# Fitting a minibinder to a Halorhabdus acetyltransferase

An isoleucine sits on a loop of the amino-acid N-acetyltransferase from Halorhabdus, offering a hydrophobic side chain between two threonines. This loop and a nearby helix form much of the site facing our 82-residue minibinder. All structures and outcomes here come from computation, and none has been measured.

Target sequence: MPVTIREATGEDVPSLEILRRQAIEDACSDVYDRERFADLVASPDDRLPSAIESDAATVLLAETTITPVSFAIVEDGTIEALYTSPEYQHEGHASALLEDVERLATDRGWSRLEAVAPSVAVGFFEAQGFTPRESARWHGLPGTALRKAIEA

Starting binder: MDERIRRLYNYIVRKFFKAVRDFNRGEITDEEFDKVLRVFFRDFDYLYELLENYDGSPFSPYPSFIPLLKELIELYLKRRNQ

The predicted pose of the binder on its target:
């Protein structure tokens, strides 16, 4: 099934909100404390609607003809979110999004990309050329801060 | 009814019927349709959870249709995997 990448609009919010919840539940439900994880999943505090409306943030999504499969939120060189549908994992969609994010970073003149990832995602970012820097908090949970230098 | 829940319901239902239509026209493959149906099963599961906490009319169509759609998806996918 062909997958295309585009910028999200307000019409995408319902689909991306569900995708985020499904991705977090699938990837993290057994890794973190259940009560704190439940708060994260149930939280209405997703930055998604505000990021779509912001001139400072860019929301990219990858989609089939039927449904979105992955999305990213990027602001000022920071990847604020990167999620992939559980049914579409390991098909390279997150990697393809990161390639587009890197092109965006070059176009915007950002010297680097930064992210904070939960433990389950650190290996993915390392494979994409990110370097772990220090311990950090991912939505109040243990995580890792990572960075990748961008050729300007 | 919460506007967020209404937006989710409308989105999921529209995309589900689009997928069924596209499949019936041969525009998506069996494998693609199976993946999309598993996505919709999770979507309906989440939507039902939200609606169970809804203090709405017992005649609301949302709760009565969602379990049926989930069951139909399960039956279809089981037959496909035999």
């Amino acid at each position: 099934m062909p997958v295309t990448i585009r910028e999200a609009t307000g019409e995408d919010v319902p689909s991306l909100e569900i995708l985020r919840r499904q991705a977090i539940e699938d990837a993290c439900s057994d890794v973190y404390d259940r009560e704190r994880f439940a708060d994260l999943v149930a939280s209405p505090d997703d930055r998604l609607p505000s990021a779509i409306e912001s001139d400072a943030a860019t929301v990219l999504l990858a989609e089939t003809t039927i449904t979105p499969v992955s999305f990213a939120i990027v602001e000022d060189g920071t990847i604020e979110a990167l999620y992939t549908s559980p049914e579409y994992q390991h098909e390279g969609h997150a990697s393809a999004l990161l390639e587009d994010v890197e092109r965006l970073a070059t176009d915007r003149g950002w010297s680097r990309l930064e992210a904070v990832a939960p433990s389950v995602a650190v290996g993915f970012f390392e494979a994409q050329g990110f370097t772990p820097r220090e311990s950090a908090r991912w939505h109040g949970l243990p995580g890792t801060a990572l960075r990748k230098a961008i050729e300007a | 009814m919460d506007e967020r829940i209404r937006r989710l319901y409308n989105y999921i239902v529209r995309k589900f019927f689009k997928a069924v239509r596209d499949f019936n026209r041969g525009e998506i493959t069996d494998e693609e349709f199976d993946k999309v149906l598993r996505v919709f099963f999770r979507d309906f599961d989440y939507l039902y959870e939200l609606l169970e906490n809804y203090d709405g009319s017992p005649f609301s169509p949302y709760p009565s249709f969602i379990p049926l759609l989930k069951e139909l998806i399960e039956l279809y996918l089981k037959r496909r995997n035999q």

Each trial mutates the incumbent, the best design so far.

## The target helix and the Ile66 loop

Binder Tyr46, on its second helix, lies against target Ile18 and Arg21. What happens with Tyr46 to Thr? The variant is a far poorer predicted binder, with no reliable placement on the target. Threonine is probably too short to cover the isoleucine and the arginine's stalk as the ring does.

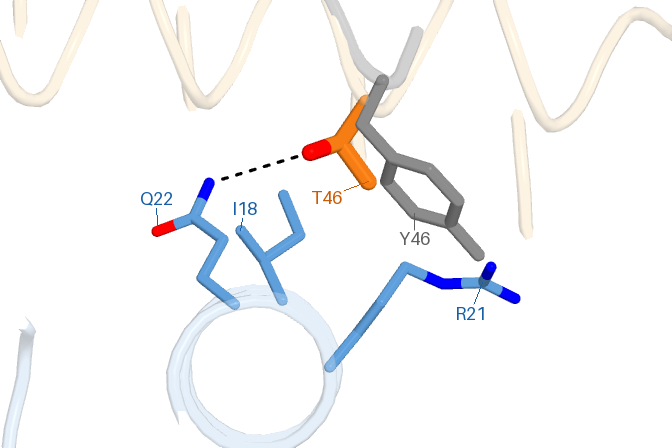
Tyr46 to Thr beside target Ile18, Arg21 and Gln22, with the old side chain gray, the new one orange and target residues blue. Only one of the repeated predictions is pictured each time, with dashes for its possible hydrogen bonds; only those that persist from model to model count as bonds in the text.

Binder Lys15 grazes target Ile66, and binder Phe40 rests on it. How do Lys15 to Ala and Phe40 to Leu fare together? They make a better predicted binder, the new incumbent. Ala15 brushes target Ile66 and Thr67, Leu40 has no lasting target contact, and binder Lys18 now packs against Thr65. Smaller side chains may let the loop settle closer, though neither mutation can be credited alone.

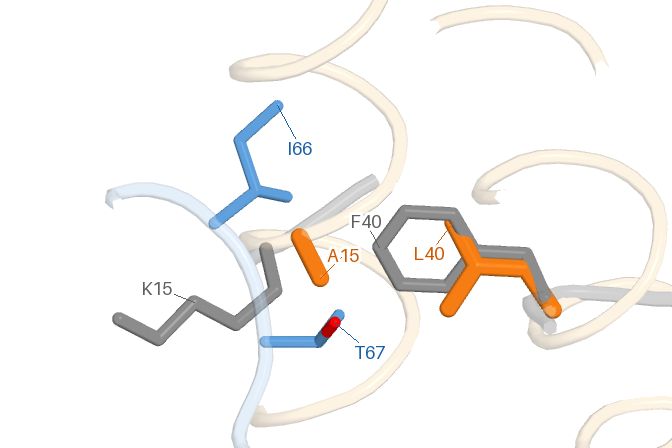
Lys15 to Ala and Phe40 to Leu, with target Ile66 and Thr67.

Binder Phe17 has no consistent contact with the target. Does Phe17 to Tyr matter? Predicted binding is about the same, and the incumbent stays. The tyrosine also stays clear of the target, so its hydroxyl presumably has little to offer.

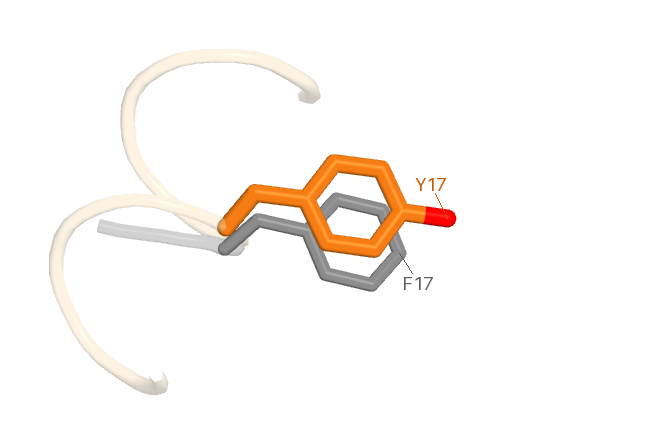
Phe17 to Tyr, with no target residue near enough to draw.

## The Thr65 region and the start of the target chain

Binder Lys18, on the first helix, leans on target Thr65 and Ile66. What does reversing its charge with Lys18 to Glu do? By the model, the variant is much less likely to bind. Glutamate only skims those residues, suggesting that lysine's reach, its charge or both are needed.

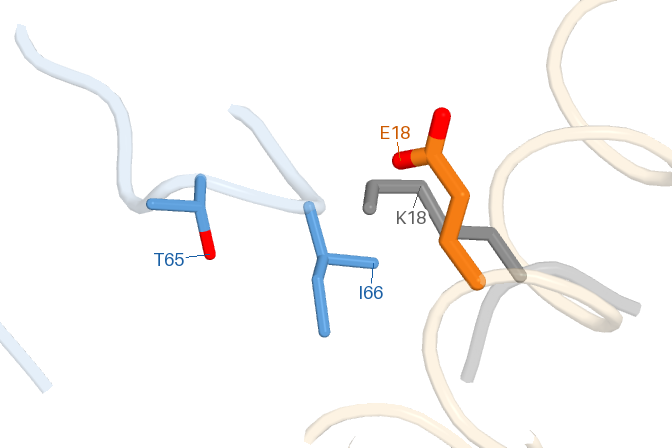
Lys18 to Glu, with target Thr65 and Ile66.

Binder Ala15 lightly touches target Ile66 and Thr67, while binder Glu32 packs against target Met1 and hydrogen-bonds to its backbone. What follows from Ala15 to Glu with Glu32 to Leu? The pair gives a far poorer predicted binder that finds no dependable pose. A new charge beside Ile66 could be responsible, as could the lost hydrogen bond.

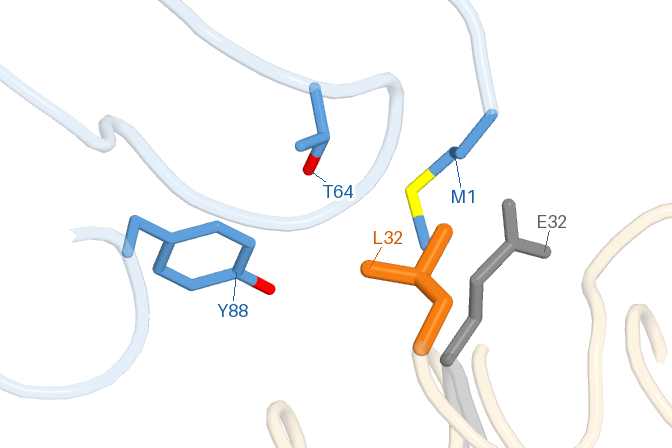
Glu32 to Leu, laid onto the earlier design's pose, with target Met1, Thr64 and Tyr88.

Return to binder Lys18, against target Thr65 and Ile66. How does Lys18 to Gly turn out? This design is far less likely to bind, by the model, and its position is uncertain. Glycine leaves no side chain to meet the loop and may also loosen the helix.

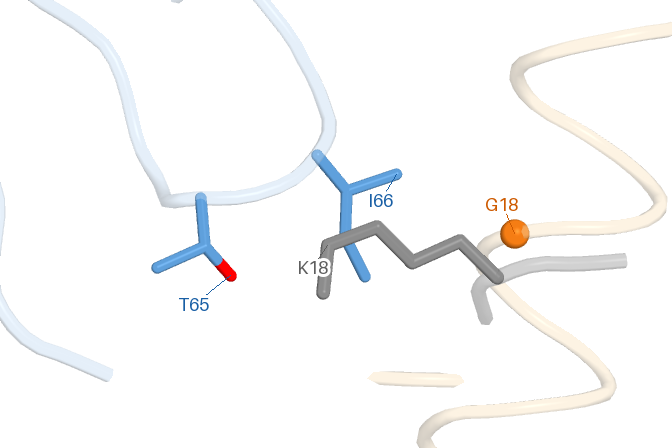
Lys18 to Gly, with target Thr65 and Ile66.

Binder Tyr11 covers target Ser15 and Ile18. What if Tyr11 to Thr accompanies Lys18 to Ile at the Thr65 loop? The result is a much poorer predicted binder, without a trustworthy pose. Both replacements are shorter and branch near the backbone, so either might fall short of the target.

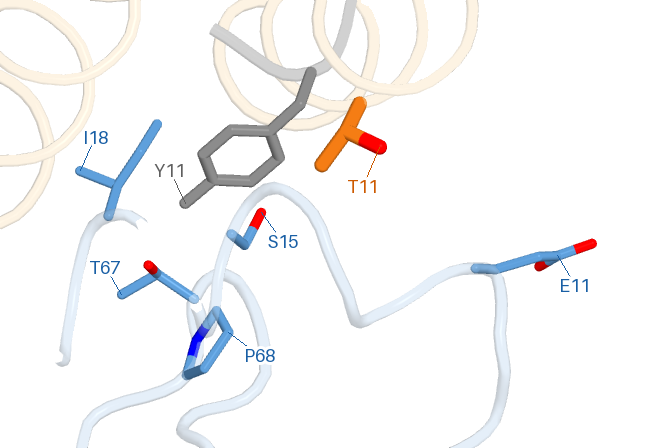
Tyr11 to Thr, with target Glu11, Ser15, Ile18, Thr67 and Pro68.

Can a small polar group, through Lys18 to Ser, take over the binder's contact with target Thr65 and Ile66? The model makes this variant far less likely to bind. Serine keeps no regular contact with the target, which again points to a need for lysine's long, positively charged side chain.

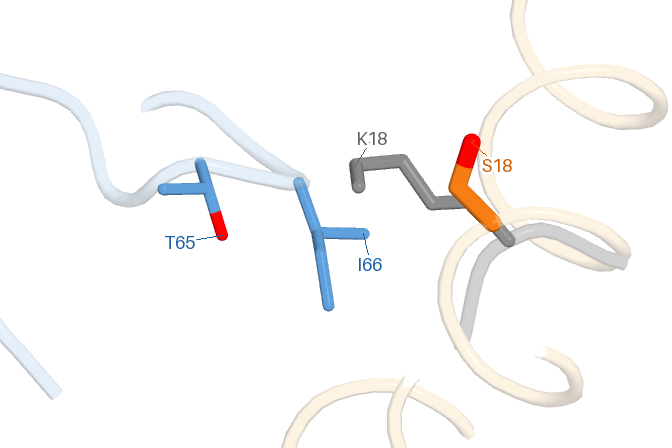
Lys18 to Ser, with target Thr65 and Ile66.

Binder Glu32 meets both the side chain and backbone region of target Met1. What comes of shortening it, Glu32 to Asp? The variant is a better predicted binder and becomes the incumbent. Asp32 still packs on Met1, though the hydrogen bond is not seen here, and binder Val39 gains contact with target Tyr88. A shorter acid may allow a snugger fit while keeping negative charge near the target's amino terminus.

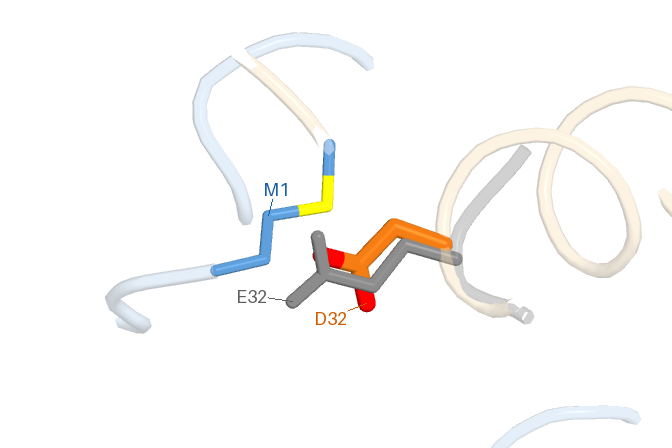
Glu32 to Asp, with target Met1.

## Along the binder's two contact helices

Binder Val36 sits against target Ile66. What is the effect of Val36 to Leu? It yields a poorer predicted binder. Leucine reaches target Met1 and Thr67 as well as Ile66, but binder Val39 loses Tyr88. The neighboring packing may shift, a reminder that touching more of the target need not improve the fit.

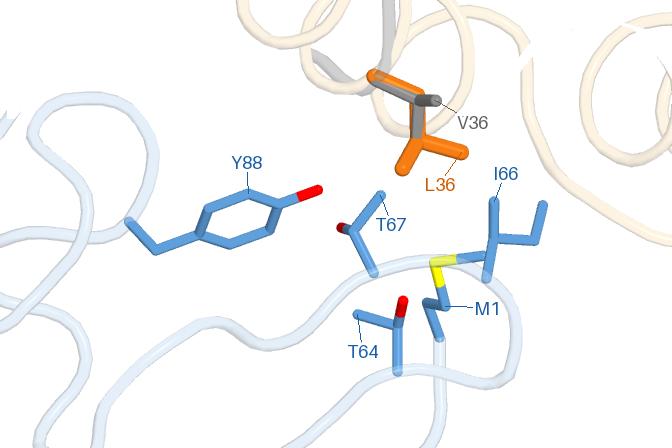
Val36 to Leu, with target Met1, Thr64, Ile66, Thr67 and Tyr88.

Binder Leu8 rests on target Pro14, and binder Lys18 still holds Thr65 and Ile66. Where do Leu8 to Phe and Lys18 to Asp lead? By the model, the variant is far less likely to bind, and it cannot be placed with confidence. Given the earlier Lys18 trials, aspartate could explain this alone, so we learn little about Phe8.

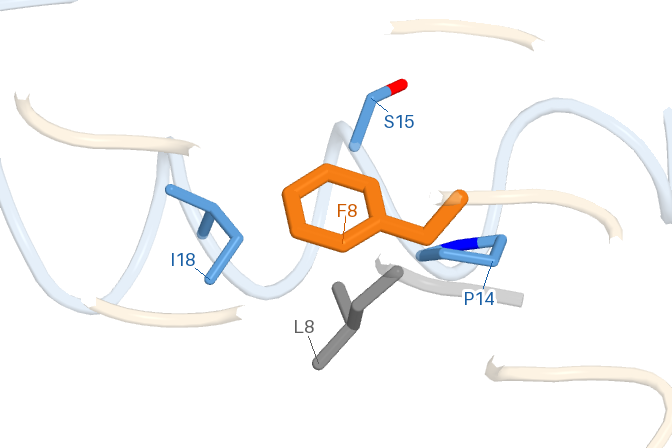
Leu8 to Phe, with target Pro14, Ser15 and Ile18.

Binder Val39 nestles against target Glu87 and Tyr88. How does Val39 to Arg fare? It is a far poorer predicted binder, with no convincing pose. Although arginine could in principle pair with Glu87, it probably cannot fit its bulk and charge into the valine's space.

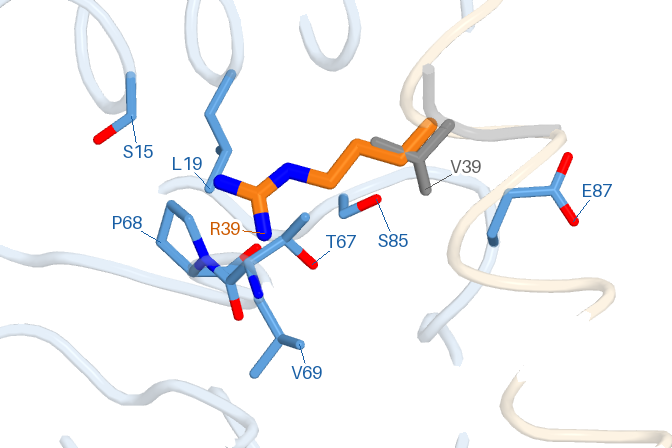
Val39 to Arg, laid onto the earlier design's pose, with target residues including Ser15, Pro68, Ser85 and Glu87.

Binder Tyr11 now touches target Ser15 and Pro68, while binder Val36 meets Ile66. What do Tyr11 to Trp and Val36 to Phe bring? The design is about as likely to bind, by the model, and the incumbent stands. Trp11 keeps Ser15, and Phe36 spans Ile66 and Thr67. Binder Asp43 trades target Ile18 for a salt bridge with Arg21, among other shifts that may cancel out. Size alone thus seems not to explain the Leu36 result.

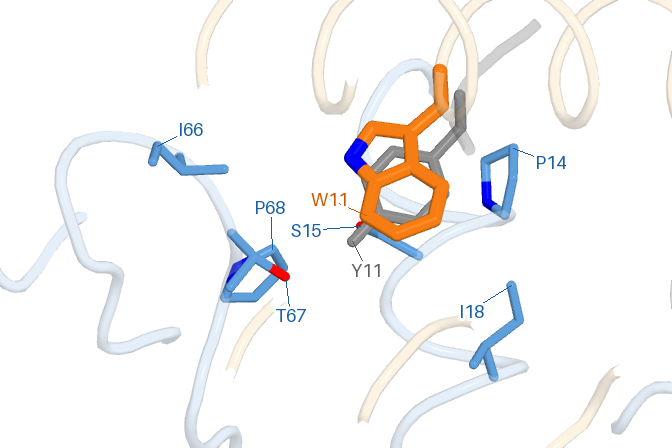
Tyr11 to Trp, with target residues including Pro14, Ser15, Ile18 and Pro68.

Binder Arg42 packs against target Gln22 and forms a salt bridge with Glu87, while binder Leu8 covers Pro14. What happens with Leu8 to Lys and Arg42 to Lys? The variant is a much poorer predicted binder and has no settled pose. Lys8 puts charge on a hydrophobic contact, and Lys42 lacks arginine's broad hydrogen-bonding tip. Either could be the cause.

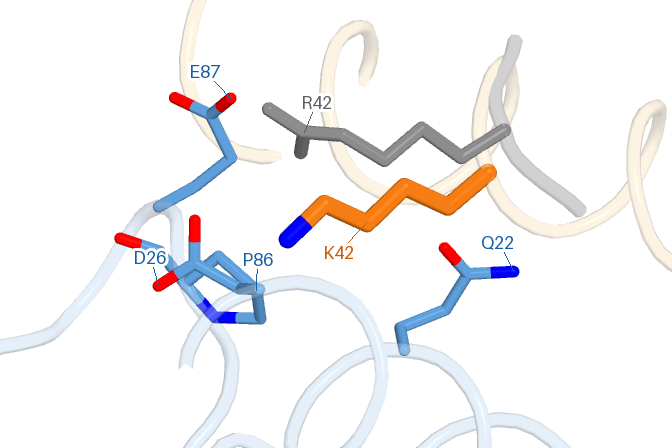
Arg42 to Lys, laid onto the earlier design's pose, with target Gln22, Asp26, Pro86 and Glu87.

Binder Asp32 lies against target Met1. What does Asp32 to Lys do? The model finds it far less likely to bind and gives it no reliable position. A positive side chain may be repelled by the target's amino terminus, consistent with both acids working here.

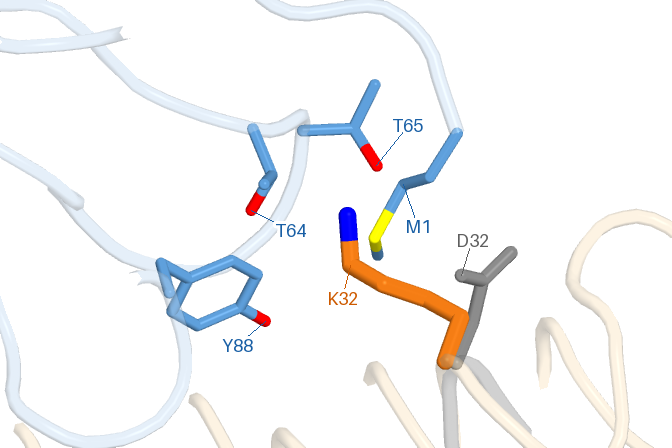
Asp32 to Lys, laid onto the earlier design's pose, with target Met1, Thr64, Thr65 and Tyr88.

## Around Ile18 and Glu17

Binder Ala15 skims target Ile66 and Thr67, and binder Tyr46 covers Ile18 and Arg21. How do Ala15 to Val and Tyr46 to Val compare? Together they make a poorer predicted binder. Val46 keeps Arg21 but loses Ile18, Val15 just grazes Ile66, and binder Lys18 slips off Thr65. Losing the ring is a plausible cause, as with threonine, but Val15 may contribute.

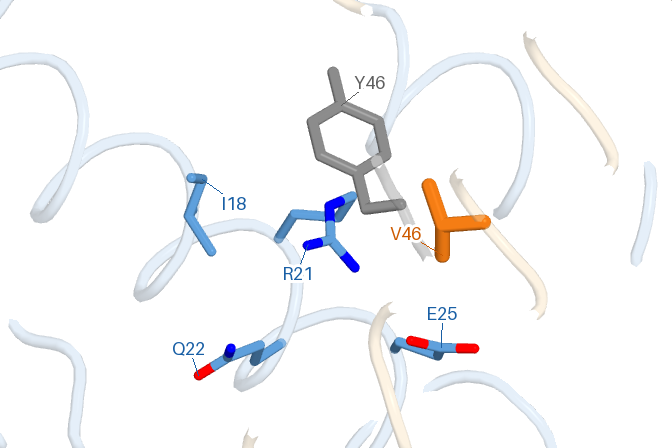
Tyr46 to Val, with target Ile18, Arg21, Gln22 and Glu25.

Binder Arg4 makes only a glancing contact with target Glu17, and binder Leu69, on the third helix, has no stable target contact. What results from Arg4 to Phe with Leu69 to Ala? The variant is a better predicted binder and takes over as incumbent. Phe4 packs against target Glu17 and Pro44, while Ala69 stays away from the interface. The ring's added packing is the likelier explanation, though the two mutations are not tested separately.

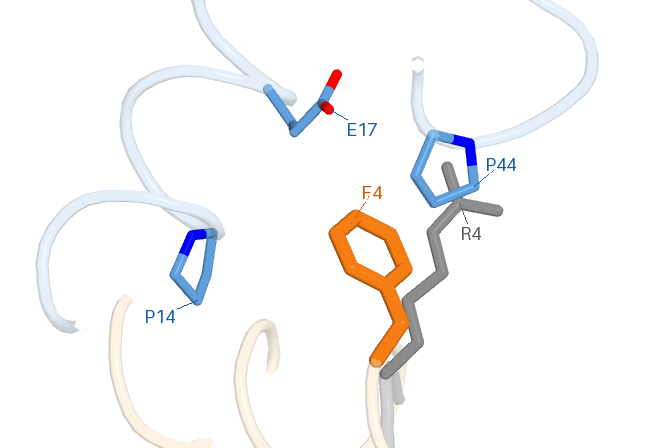
Arg4 to Phe, with target Pro14, Glu17 and Pro44.

## What this target wants

The best design overall carries Arg4 to Phe, Lys15 to Ala, Glu32 to Asp, Phe40 to Leu and Leu69 to Ala. It is a far better predicted binder than the start, with a confidently modelled interface.

Final binder: MDEFIRRLYNYIVRAFFKAVRDFNRGEITDEDFDKVLRVLFRDFDYLYELLENYDGSPFSPYPSFIPLAKELIELYLKRRNQ

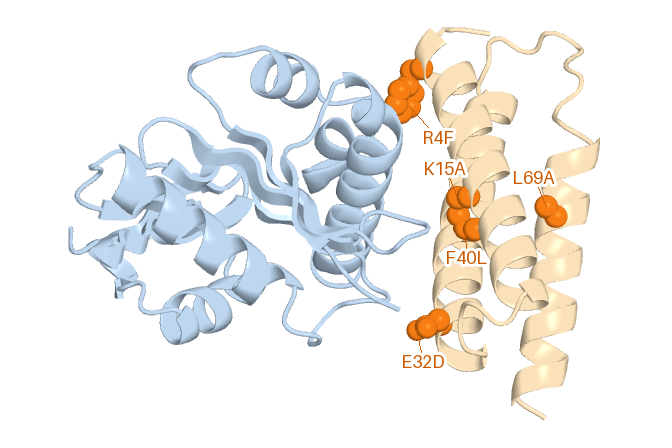
The final complex, with the target pale blue, the binder pale orange and side chains that differ from the start as orange spheres.

Single mutations give the clearest guidance. The predictions favor binder Lys18 against target Thr65 and Ile66, the ring of Tyr46 over Ile18 and Arg21, and compact Val39 beside Glu87 and Tyr88. They also favor an acid at binder position 32, preferably aspartate, next to Met1, and valine over leucine at 36.

Paired mutations give weaker support for Phe4 near target Pro44, Leu8 on Pro14, an aromatic residue at 11, small Ala15 with Leu40, and Arg42 facing Glu87. Binder Lys35, Arg38 and Glu49 add salt bridges to target Glu91, Glu87 and Arg21 respectively, but go untested.

The predictions argue against shortening Lys18 or making it acidic, replacing Tyr46 with a small branched residue, putting positive charge at 32, or forcing arginine into 39.